Mutations in a minibinder against 3-oxoadipate CoA-transferase

The target was 3-oxoadipate CoA-transferase: MINKICESLRAAVADIEDGSVVMIGGFGNSGIPMQLIEALRLHGARELTIISNNAGTAEEGIASLLRDRLVRKMVCSFPRSSGSIWFERLYEEGKIELELVPQGTLAERIRAAGAGLGGVYTPTGYGTRLAEGKETKVINGKGYVLETAMPADVALIKAHRGDAWGNLIYNTAGRNFNPIMATAARITIAEVNAVVEVGELDPEHVVTPGIFVDRVVLQEVQQHDAA

The starting binder was: MKEFKVLRDFISAKGQLVLIIEDDDGLQYFALIRRDKKDPKILIIEIQAENGDYKAAEYNDEDNDDLGAYNVDAIIKVVKSVLRR

The predicted pose of the binder on its target:
């Protein structure tokens, strides 16, 4: 019987190796698999390449991976987030690499990887020095630059609900990069707000079919001071 | 006219000029400026906004007599001009 529910956040990330390419979902403060990221930090894999829209918030999430010096390279569209200065410090010191990718290009490169495509032609940068070193093509009188697909070893994503077959639904505000990242990695790990019985999800609301998801883990209740 | 404040500028270990900018609505921008390898007088400017907007420009830095350095004040003016387009 197929059962993709992991026993713990720690178990879900336990086999992520040093040097892995890890996609992390979210946009701004929405749809971020915060507990999976913390589990990854505690797991302690080093020399990571992180693909995400931004470089974390304050001292949590991706910012905590940067603070702990676990990240060799950021691939992102905005290497800052509210309250975080860790990317800029590391970059100034020469301790982290940056691949700065326009948000639309980042999304399309990820989607191309999920579709099994080698890349996409996009007009961004055509006819400028930004296109140097990239293949270009004129299609129907318009110039394009080839942007190659961007797959990952692991995707850490956030969803609203999931079942044991790996089917996922999202909150509308939290969808963002999560669905395309789910399709673009060798191993997809989803942090969910709730686990439901197989058959309970409304098929019209399933955004990520279970075939794309390898592990589902229920978020833990946050620890707080004893009353 | 929209106002922009440079929160920080620095030179990366790879020799790129980085500007962190905030507009009067509180929206932040990350600007990355580098010299073209074939023609170092040409500055390649990429600006990413926190909201996902992206702008790029090229600027001829002909008045800079020292191509080993950036004229940061002049480049800030150029970047602000690009943001206002």
């Amino acid at each position: 019987m197929i059962n993709k529910i992991c026993e713990s956040l720690r178990a879900a990330v336990a086999d992520i190796e040093d040097g892995s390419v890890v996609m992390i979902g979210g946009f701004g403060n929405s749809g971020i698999p915060m507990q999976l990221i913390e589990a990854l930090r505690l797991h302690g894999a080093r020399e990571l390449t992180i693909i995400s829209n931004n470089a974390g918030t304050a001292e949590e999430g991706i910012a905590s991976l940067l603070r702990d010096r676990l990240v060799r390279k950021m691939v992102c569209s905005f290497p800052r987030s509210s309250g975080s200065i860790w990317f800029e410090r590391l970059y100034e010191e020469g301790k982290i690499e940056l691949e700065l990718v326009p948000q639309g290009t980042l999304a399309e490169r990820i989607r191309a990887a999920g579709a099994g495509l080698g890349g996409v032609y996009t007009p961004t940068g055509y006819g400028t020095r930004l296109a140097e070193g990239k293949e270009t093509k004129v299609i129907n009188g318009k110039g394009y630059v080839l942007e190659t697909a961007m797959p990952a070893d692991v995707a850490l994503i956030k969803a609203h609900r999931g079942d044991a077959w790996g089917n996922l639904i999202y909150n509308t505000a939290g969808r963002n990069f999560n669905p395309i990242m789910a399709t673009a990695a060798r191993i997809t790990i989803a942090e969910v707000n709730a686990v439901v019985e197989v058959g309970e999800l409304d098929p019209e609301h399933v955004v990520t079919p279970g075939i794309f998801v390898d592990r589902v883990v229920l978020q833990e209740v946050q620890q707080h001071d004893a009353a | 006219m929209k106002e922009f404040k440079v929160l920080r500028d620095f030179i990366s270990a790879k020799g790129q000029l980085v500007l962190i900018i905030e507009d009067d609505d509180g929206l932040q921008y990350f600007a990355l400026i580098r010299r073209d390898k074939k023609d170092p007088k040409i500055l390649i400017i990429e600006i990413q906004a926190e909201n996902g907007d992206y702008k790029a420009a090229e600027y001829n830095d002909e008045d800079n007599d020292d191509l080993g350095a950036y004229n940061v004040d002049a480049i800030i003016k150029v970047v602000k001009s690009v943001l206002r387009r």

All structures and binding outcomes here were predicted in silico by a model, and none was measured.

The first mutant combined Val18→Ser and Lys38→Leu, and its predicted binding worsened sharply against the starting design, which remained the parent. Binder Val18, on strand 2, had rested against target Tyr91, while loop residue Lys38 only grazed target Glu132. The mutant could not be placed reliably on the target. A small polar serine would cover an aromatic ring poorly, making it the likelier cause.

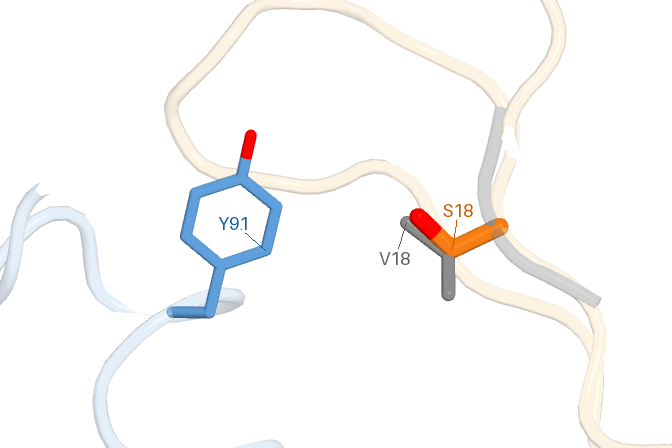
Val18→Ser beside target Tyr91, overlaid on the parent's pose, with the old side chain gray, the new one orange and the target blue. Only one of the repeated predictions is pictured each time, with dashes for its possible hydrogen bonds; the text counts only contacts that most of the models share.

With Phe30→Glu, Ile42→Trp and Tyr54→Phe, computed affinity stood far below the parent's, and no dependable complex emerged. Binder Phe30, on strand 3, had nestled among target Phe78, Pro79, Phe87, Leu98 and Leu100. Burying a carboxylate in that oily patch would probably be costly, though the other mutations also altered contact residues: Ile42 had met target Arg129, and Tyr54 target Pro102.

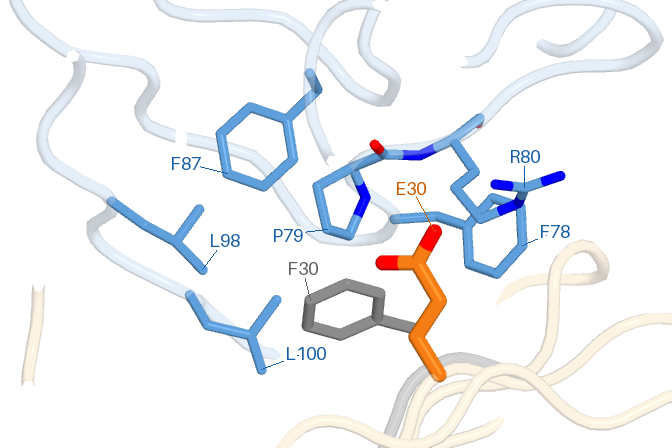
Phe30→Glu on the parent's pose, among target Phe78, Pro79, Phe87, Leu98 and Leu100.

When Ile11→Arg and Leu32→Lys were made, modelled binding went down steeply. Binder Leu32 had lain against target Leu100, whereas Ile11 hardly reached target Glu92. The new arrangement was uncertain, but putting a charge into a contact between two leucines seemed the larger liability.

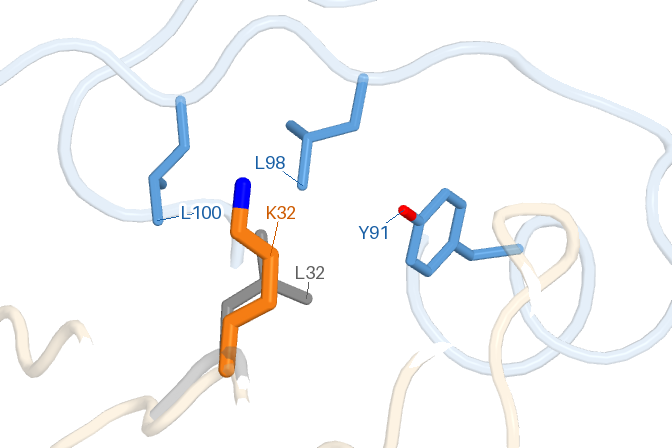
Leu32→Lys on the parent's pose, with target Tyr91, Leu98 and Leu100.

The mutant carrying Phe30→Val, Asp39→Gly and Tyr54→Ala was predicted to bind much less tightly than the parent, and its position was unresolved. Valine is hydrophobic, but probably too short to fill the patch around target Phe78, and alanine removed the ring that had met target Pro102. Binder Asp39 had only brushed target Arg129.

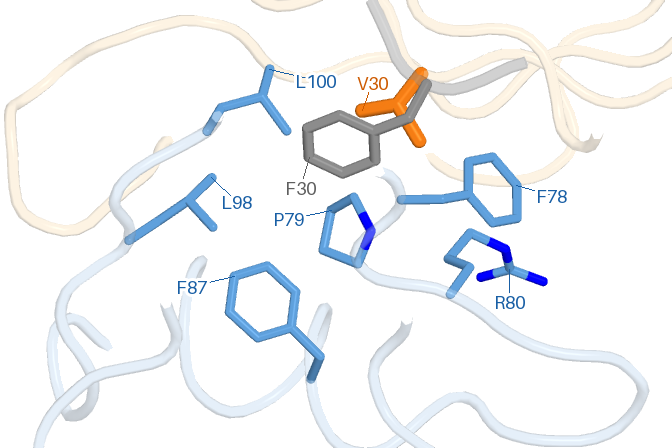
Phe30→Val on the parent's pose, facing target Phe78, Pro79, Phe87, Leu98 and Leu100.

Under Glu46→Gln alone, the modelled interaction was strongly favoured. On strand 4, the binder's glutamate had touched target Leu130. Glutamine kept that contact, reached target Leu100 and hydrogen-bonded to its backbone, although binder Gln48 stopped packing against target Ser77. An amide is about the size of a carboxylate but is neutral and can donate hydrogen bonds, which plausibly suited a site between leucines. This mutant became the parent.

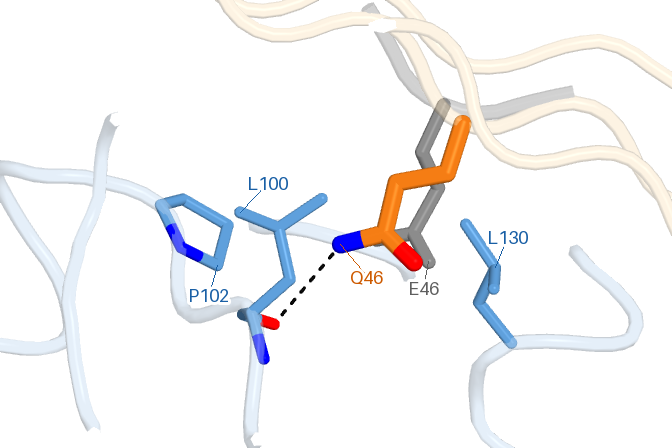
Glu46→Gln with target Leu100, Pro102 and Leu130.

Together, Leu32→Met, Ile45→Val and Ala49→Leu greatly weakened predicted affinity, leaving no trustworthy structure. Binder Ile45 had made no lasting target contact, and Ala49 had just reached target Phe78. A more flexible methionine might have fitted target Leu100 less well, or the added bulk at position 49 might have lacked room.

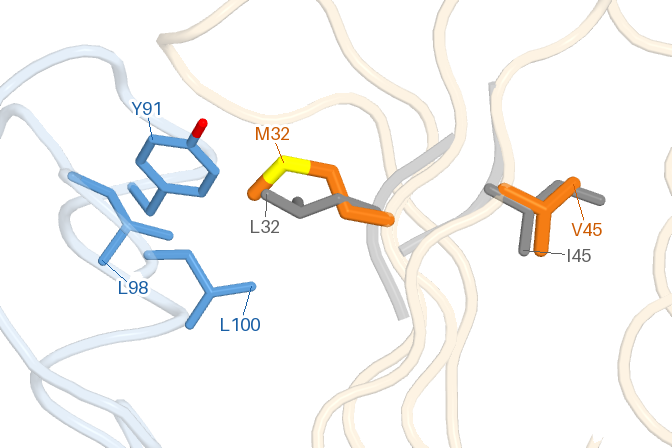
Leu32→Met and Ile45→Val on the parent's pose, with target Tyr91, Leu98 and Leu100.

Computed binding with Arg8→Leu, Leu32→Ile and Gln48→Arg worsened greatly, and the binder found no convincing placement. In the parent, Arg8 had formed a salt bridge with target Glu92, which leucine cannot do. Binder Gln48 had hydrogen-bonded to the backbone of target Ser77 and Val101, where a long, charged arginine might fit badly. Isoleucine also changed the shape facing target Leu100, so all three were suspects.

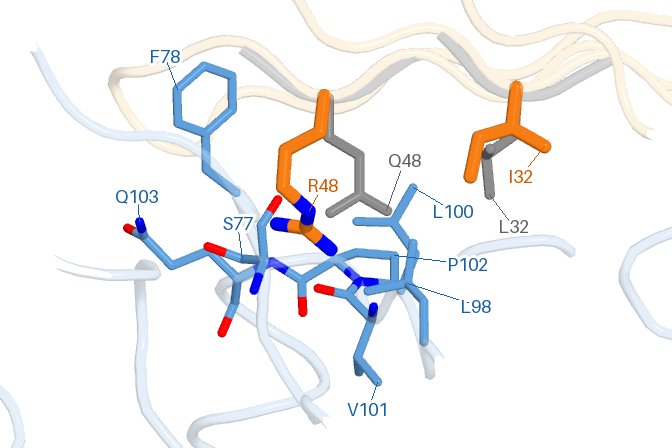
Gln48→Arg and Leu32→Ile on the parent's pose, near target Ser77, Leu100, Val101 and Pro102.

After Ile11→Phe, Phe30→Leu and Glu50→Asn, expected affinity stood far below the parent's, with no reliable geometry to inspect. Binder Phe30 and Glu50 had both leaned on target Phe78, while Ile11 was peripheral. Leucine lacks a broad, flat ring, so poorer filling of the hydrophobic patch was one reasonable explanation.

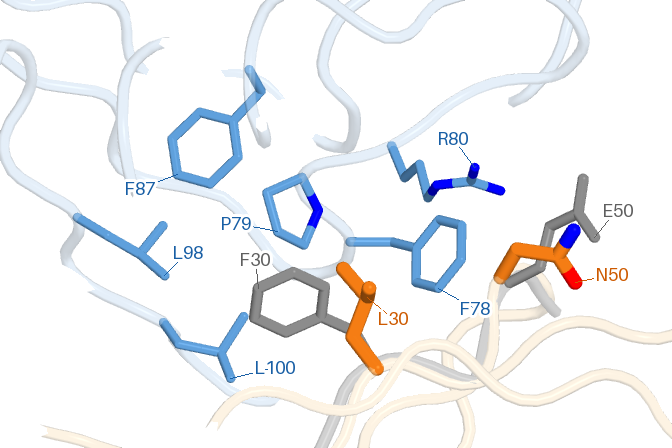
Phe30→Leu and Glu50→Asn on the parent's pose, around target Phe78, Pro79 and Phe87.

When Ile44→Val, Ile45→Val and Gln48→Phe were introduced, predicted binding went up. Binder Phe48 gave up glutamine's hydrogen bonds and lay across target Leu100, Val101 and Pro102. Val44 still met target Arg129 and Leu130, and Val45 had no steady partner. Nonpolar packing may have outweighed the losses, which included binder Phe30's contact with target Leu98 and Gln46's hold on target Leu100, but no single mutation could be credited. All three passed into the new parent.

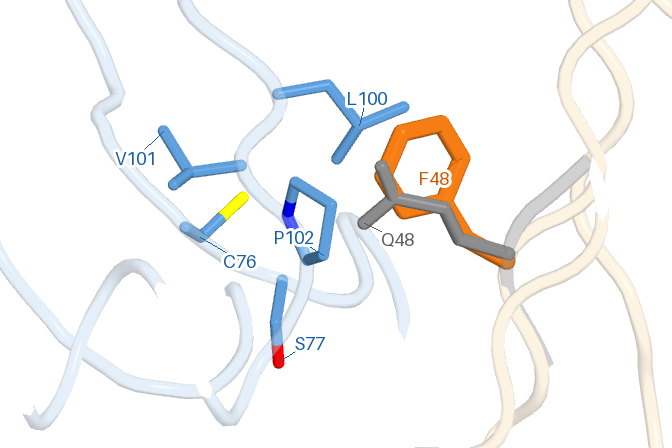
Gln48→Phe with target Ser77, Leu100, Val101 and Pro102.

The mutant with Ser12→Trp, Phe30→Met and Tyr54→Phe was modelled as binding far less tightly, without a settled orientation. Tryptophan might have crowded target Tyr91, where the small serine had sat, and methionine removed the ring beside target Phe78. Binder Tyr54, which had touched target Pro102 and Thr124, lost its hydroxyl as well.

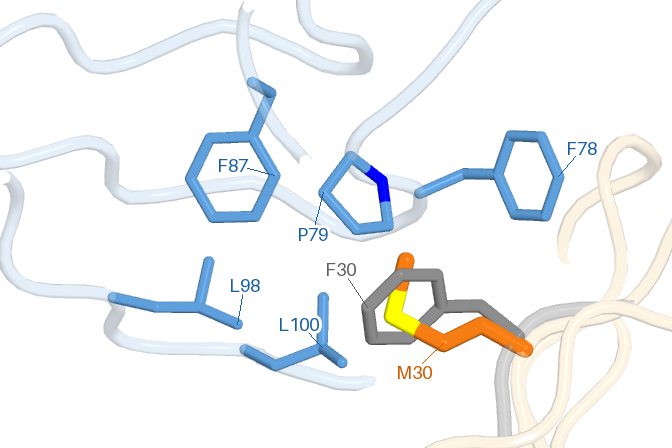
Phe30→Met on the parent's pose, with target Phe78, Pro79, Phe87, Leu98 and Leu100.

Under Phe48→Tyr and Ala49→Phe, the predicted interaction was heavily disfavoured, and the complex was poorly defined. Tyrosine added a hydroxyl that might have lacked a partner near target Leu100, Val101 and Pro102. Alternatively, a large ring at binder position 49 might have collided with target Phe78.

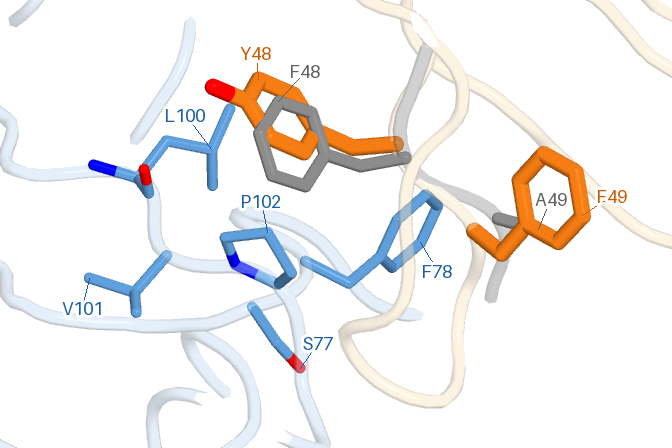
Phe48→Tyr and Ala49→Phe on the parent's pose, beside target Phe78, Leu100, Val101 and Pro102.

The combination of Arg34→Tyr, Ala49→Ile and Gly52→Asn severely weakened computed affinity. Binder positions 34 and 49 remained marginal contacts. The backbone of Asn52 gained a hydrogen bond to target Gln103, and neighbouring binder Asn51 reached target Phe27 and Asn53. However, binder Ile42 left target Arg129, and Val44 and Gln46 both left target Leu130. The new contacts apparently did not repay the packing lost along strand 4.

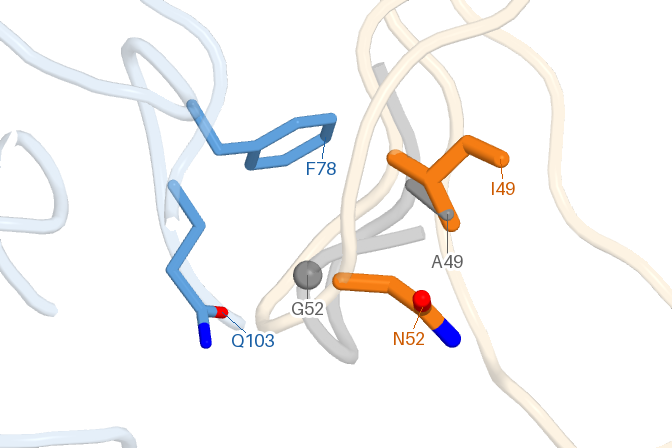
Gly52→Asn and Ala49→Ile with target Phe78 and Gln103.

Modelled binding with Ile20→Met and Glu58→Ile worsened sharply. Met20 kept isoleucine's contacts with target Arg80 and Glu88, although binder Gln28 lost its hydrogen bond to that arginine. Ile58 still touched target Arg129 but could supply neither glutamate's salt bridge nor its hydrogen bond to the target backbone. Binder Phe10 and Val44 also lost some packing. The missing polar interactions offered a plausible explanation, though methionine could not be cleared.

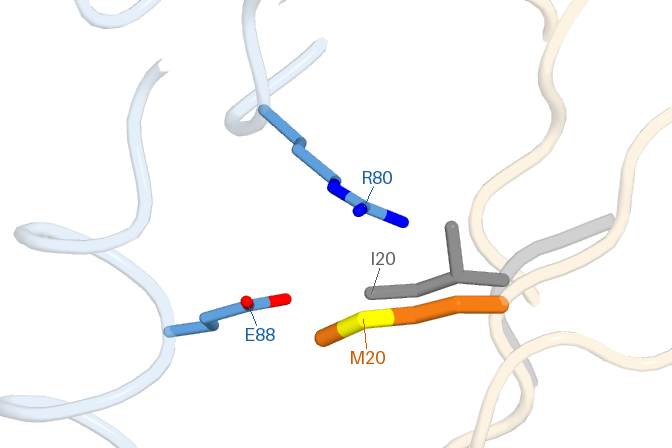
Ile20→Met with target Arg80 and Glu88.

After Phe10→Tyr and Glu50→Tyr, computed affinity stood far below the parent's, and no credible complex emerged. Binder Phe10 had lain against target Glu88, Tyr91 and Glu92, and binder Glu50 against target Phe78. An added hydroxyl or a bulkier loop might have interfered, but the contacts did not settle which.

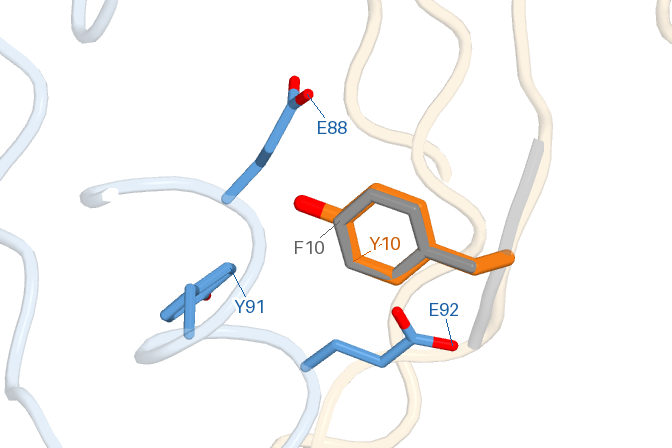
Phe10→Tyr on the parent's pose, with target Glu88, Tyr91 and Glu92.

When Gln16→Asp and Phe48→Ala were made, predicted binding went up. Asp16 preserved the hydrogen bond to target Tyr91 and added packing against it, while binder Ala13 gained a backbone-to-backbone hydrogen bond with target Glu92. Ala48 touched only target Leu100, and binder Phe30 exchanged that leucine for target Phe87 and Leu98. The shorter side chains may have let the sheet settle differently, though their contributions could not be separated. Both were carried into the new parent.

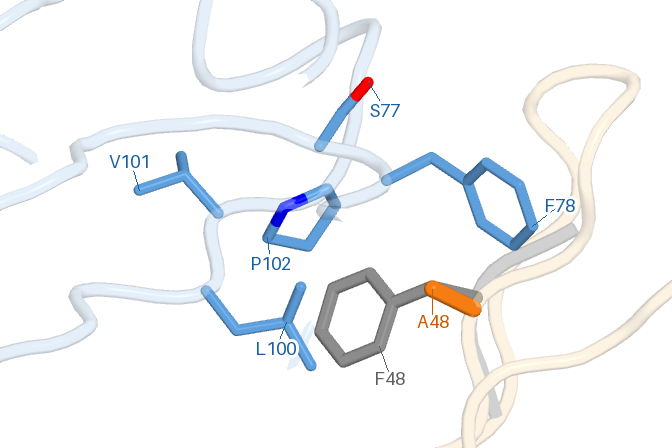
Phe48→Ala with target Ser77, Phe78, Leu100, Val101 and Pro102.

The mutant bearing Arg34→Met and Gly52→Gln was expected to bind far less tightly. In this parent, Arg34 had hydrogen-bonded to target Tyr91, and neither new residue made a lasting contact. Binder Asp16 also lost target Tyr91, and Ala13 its bond to target Glu92. A new hydrogen bond from binder Asp53 to the backbone of target Gln103 apparently could not compensate.

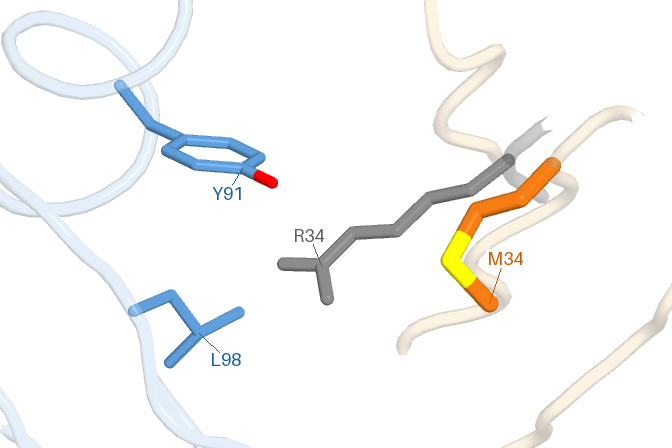
Arg34→Met with target Tyr91 and Leu98.

Under Phe30→Leu and Tyr54→Ile, the computed interaction was disfavoured. Ile54 gave up target Thr124 but spread over target Leu100, Val101, Pro102 and Leu130, and binder Gly52 and Ala56 gained contacts too. Leu30, however, only skimmed target Phe78, Pro79 and Phe87, while binder Asp16, Ile20 and Asp36 lost packing. Gains elsewhere seemed unable to replace a well-filled hydrophobic patch.

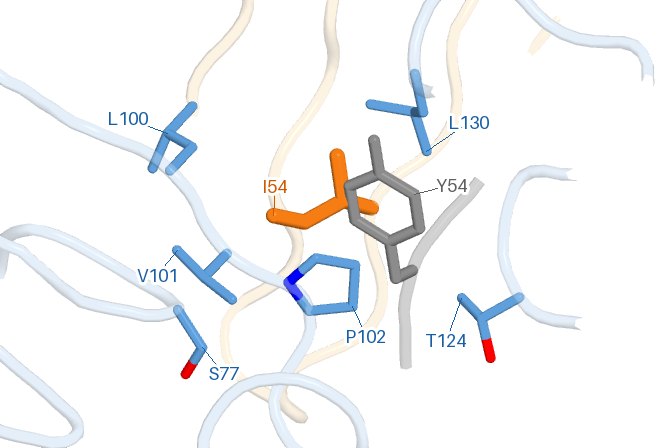
Tyr54→Ile with target Leu100, Val101, Pro102, Thr124 and Leu130.

Together, Gln28→Glu, Ala48→Phe and Leu83→Ile left predicted affinity about as it was, and the parent was retained. Glu28 replaced a hydrogen bond to target Arg80 with a salt bridge, Phe48 reached target Val101 and Pro102 again, and helix residue Ile83 made no steady contact. Meanwhile binder Asp16 lost target Tyr91, and Ala13 its bond to target Glu92, so gains and losses may have cancelled.

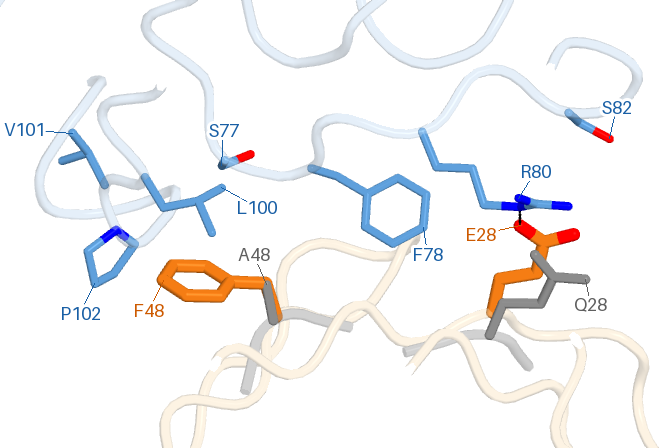
Ala48→Phe and Gln28→Glu with target Phe78, Arg80, Leu100, Val101 and Pro102.

The best design carried Gln16→Asp, Ile44→Val, Ile45→Val, Glu46→Gln and Gln48→Ala, and was predicted to bind far better than the start, with a confidently modelled interface: MKEFKVLRDFISAKGDLVLIIEDDDGLQYFALIRRDKKDPKILVVQIAAENGDYKAAEYNDEDNDDLGAYNVDAIIKVVKSVLRR

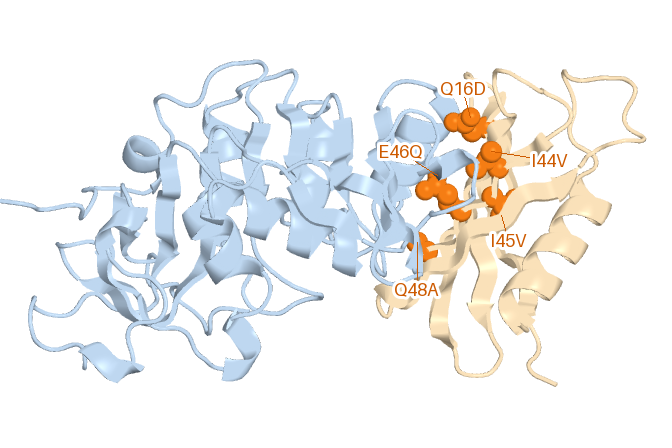
The whole final complex, with the target pale blue, the binder pale orange and side chains that differ from the start as orange spheres.

The predictions favoured a binder sheet covering the target's hydrophobic surface, with Phe30 against target Phe78, Pro79, Phe87 and Leu98, and Leu32 against target Tyr91 and Leu100. Every mutant replacing either residue fared worse, although each carried other mutations. The clearest preference was for neutral glutamine over glutamate at binder position 46, beside target Leu100 and Leu130. Position 48 accommodated alanine or phenylalanine, depending on the accompanying mutations.

Around that centre, the predictions favoured matched polar partners: binder Arg8 with target Glu88 and Glu92, binder Asp16 and Arg34 with target Tyr91, glutamine or glutamate at binder position 28 with target Arg80, and binder Asp36 and Glu58 with target Arg129. Nonpolar Val18 also covered target Tyr91. On the less certain evidence of combined mutations, the things to avoid were charge at binder positions 30 and 32, loss of the Phe30 ring, arginine or tyrosine at 48, larger residues at 49 and 52, and changes that gave up the contacts around target Tyr91 or Arg129.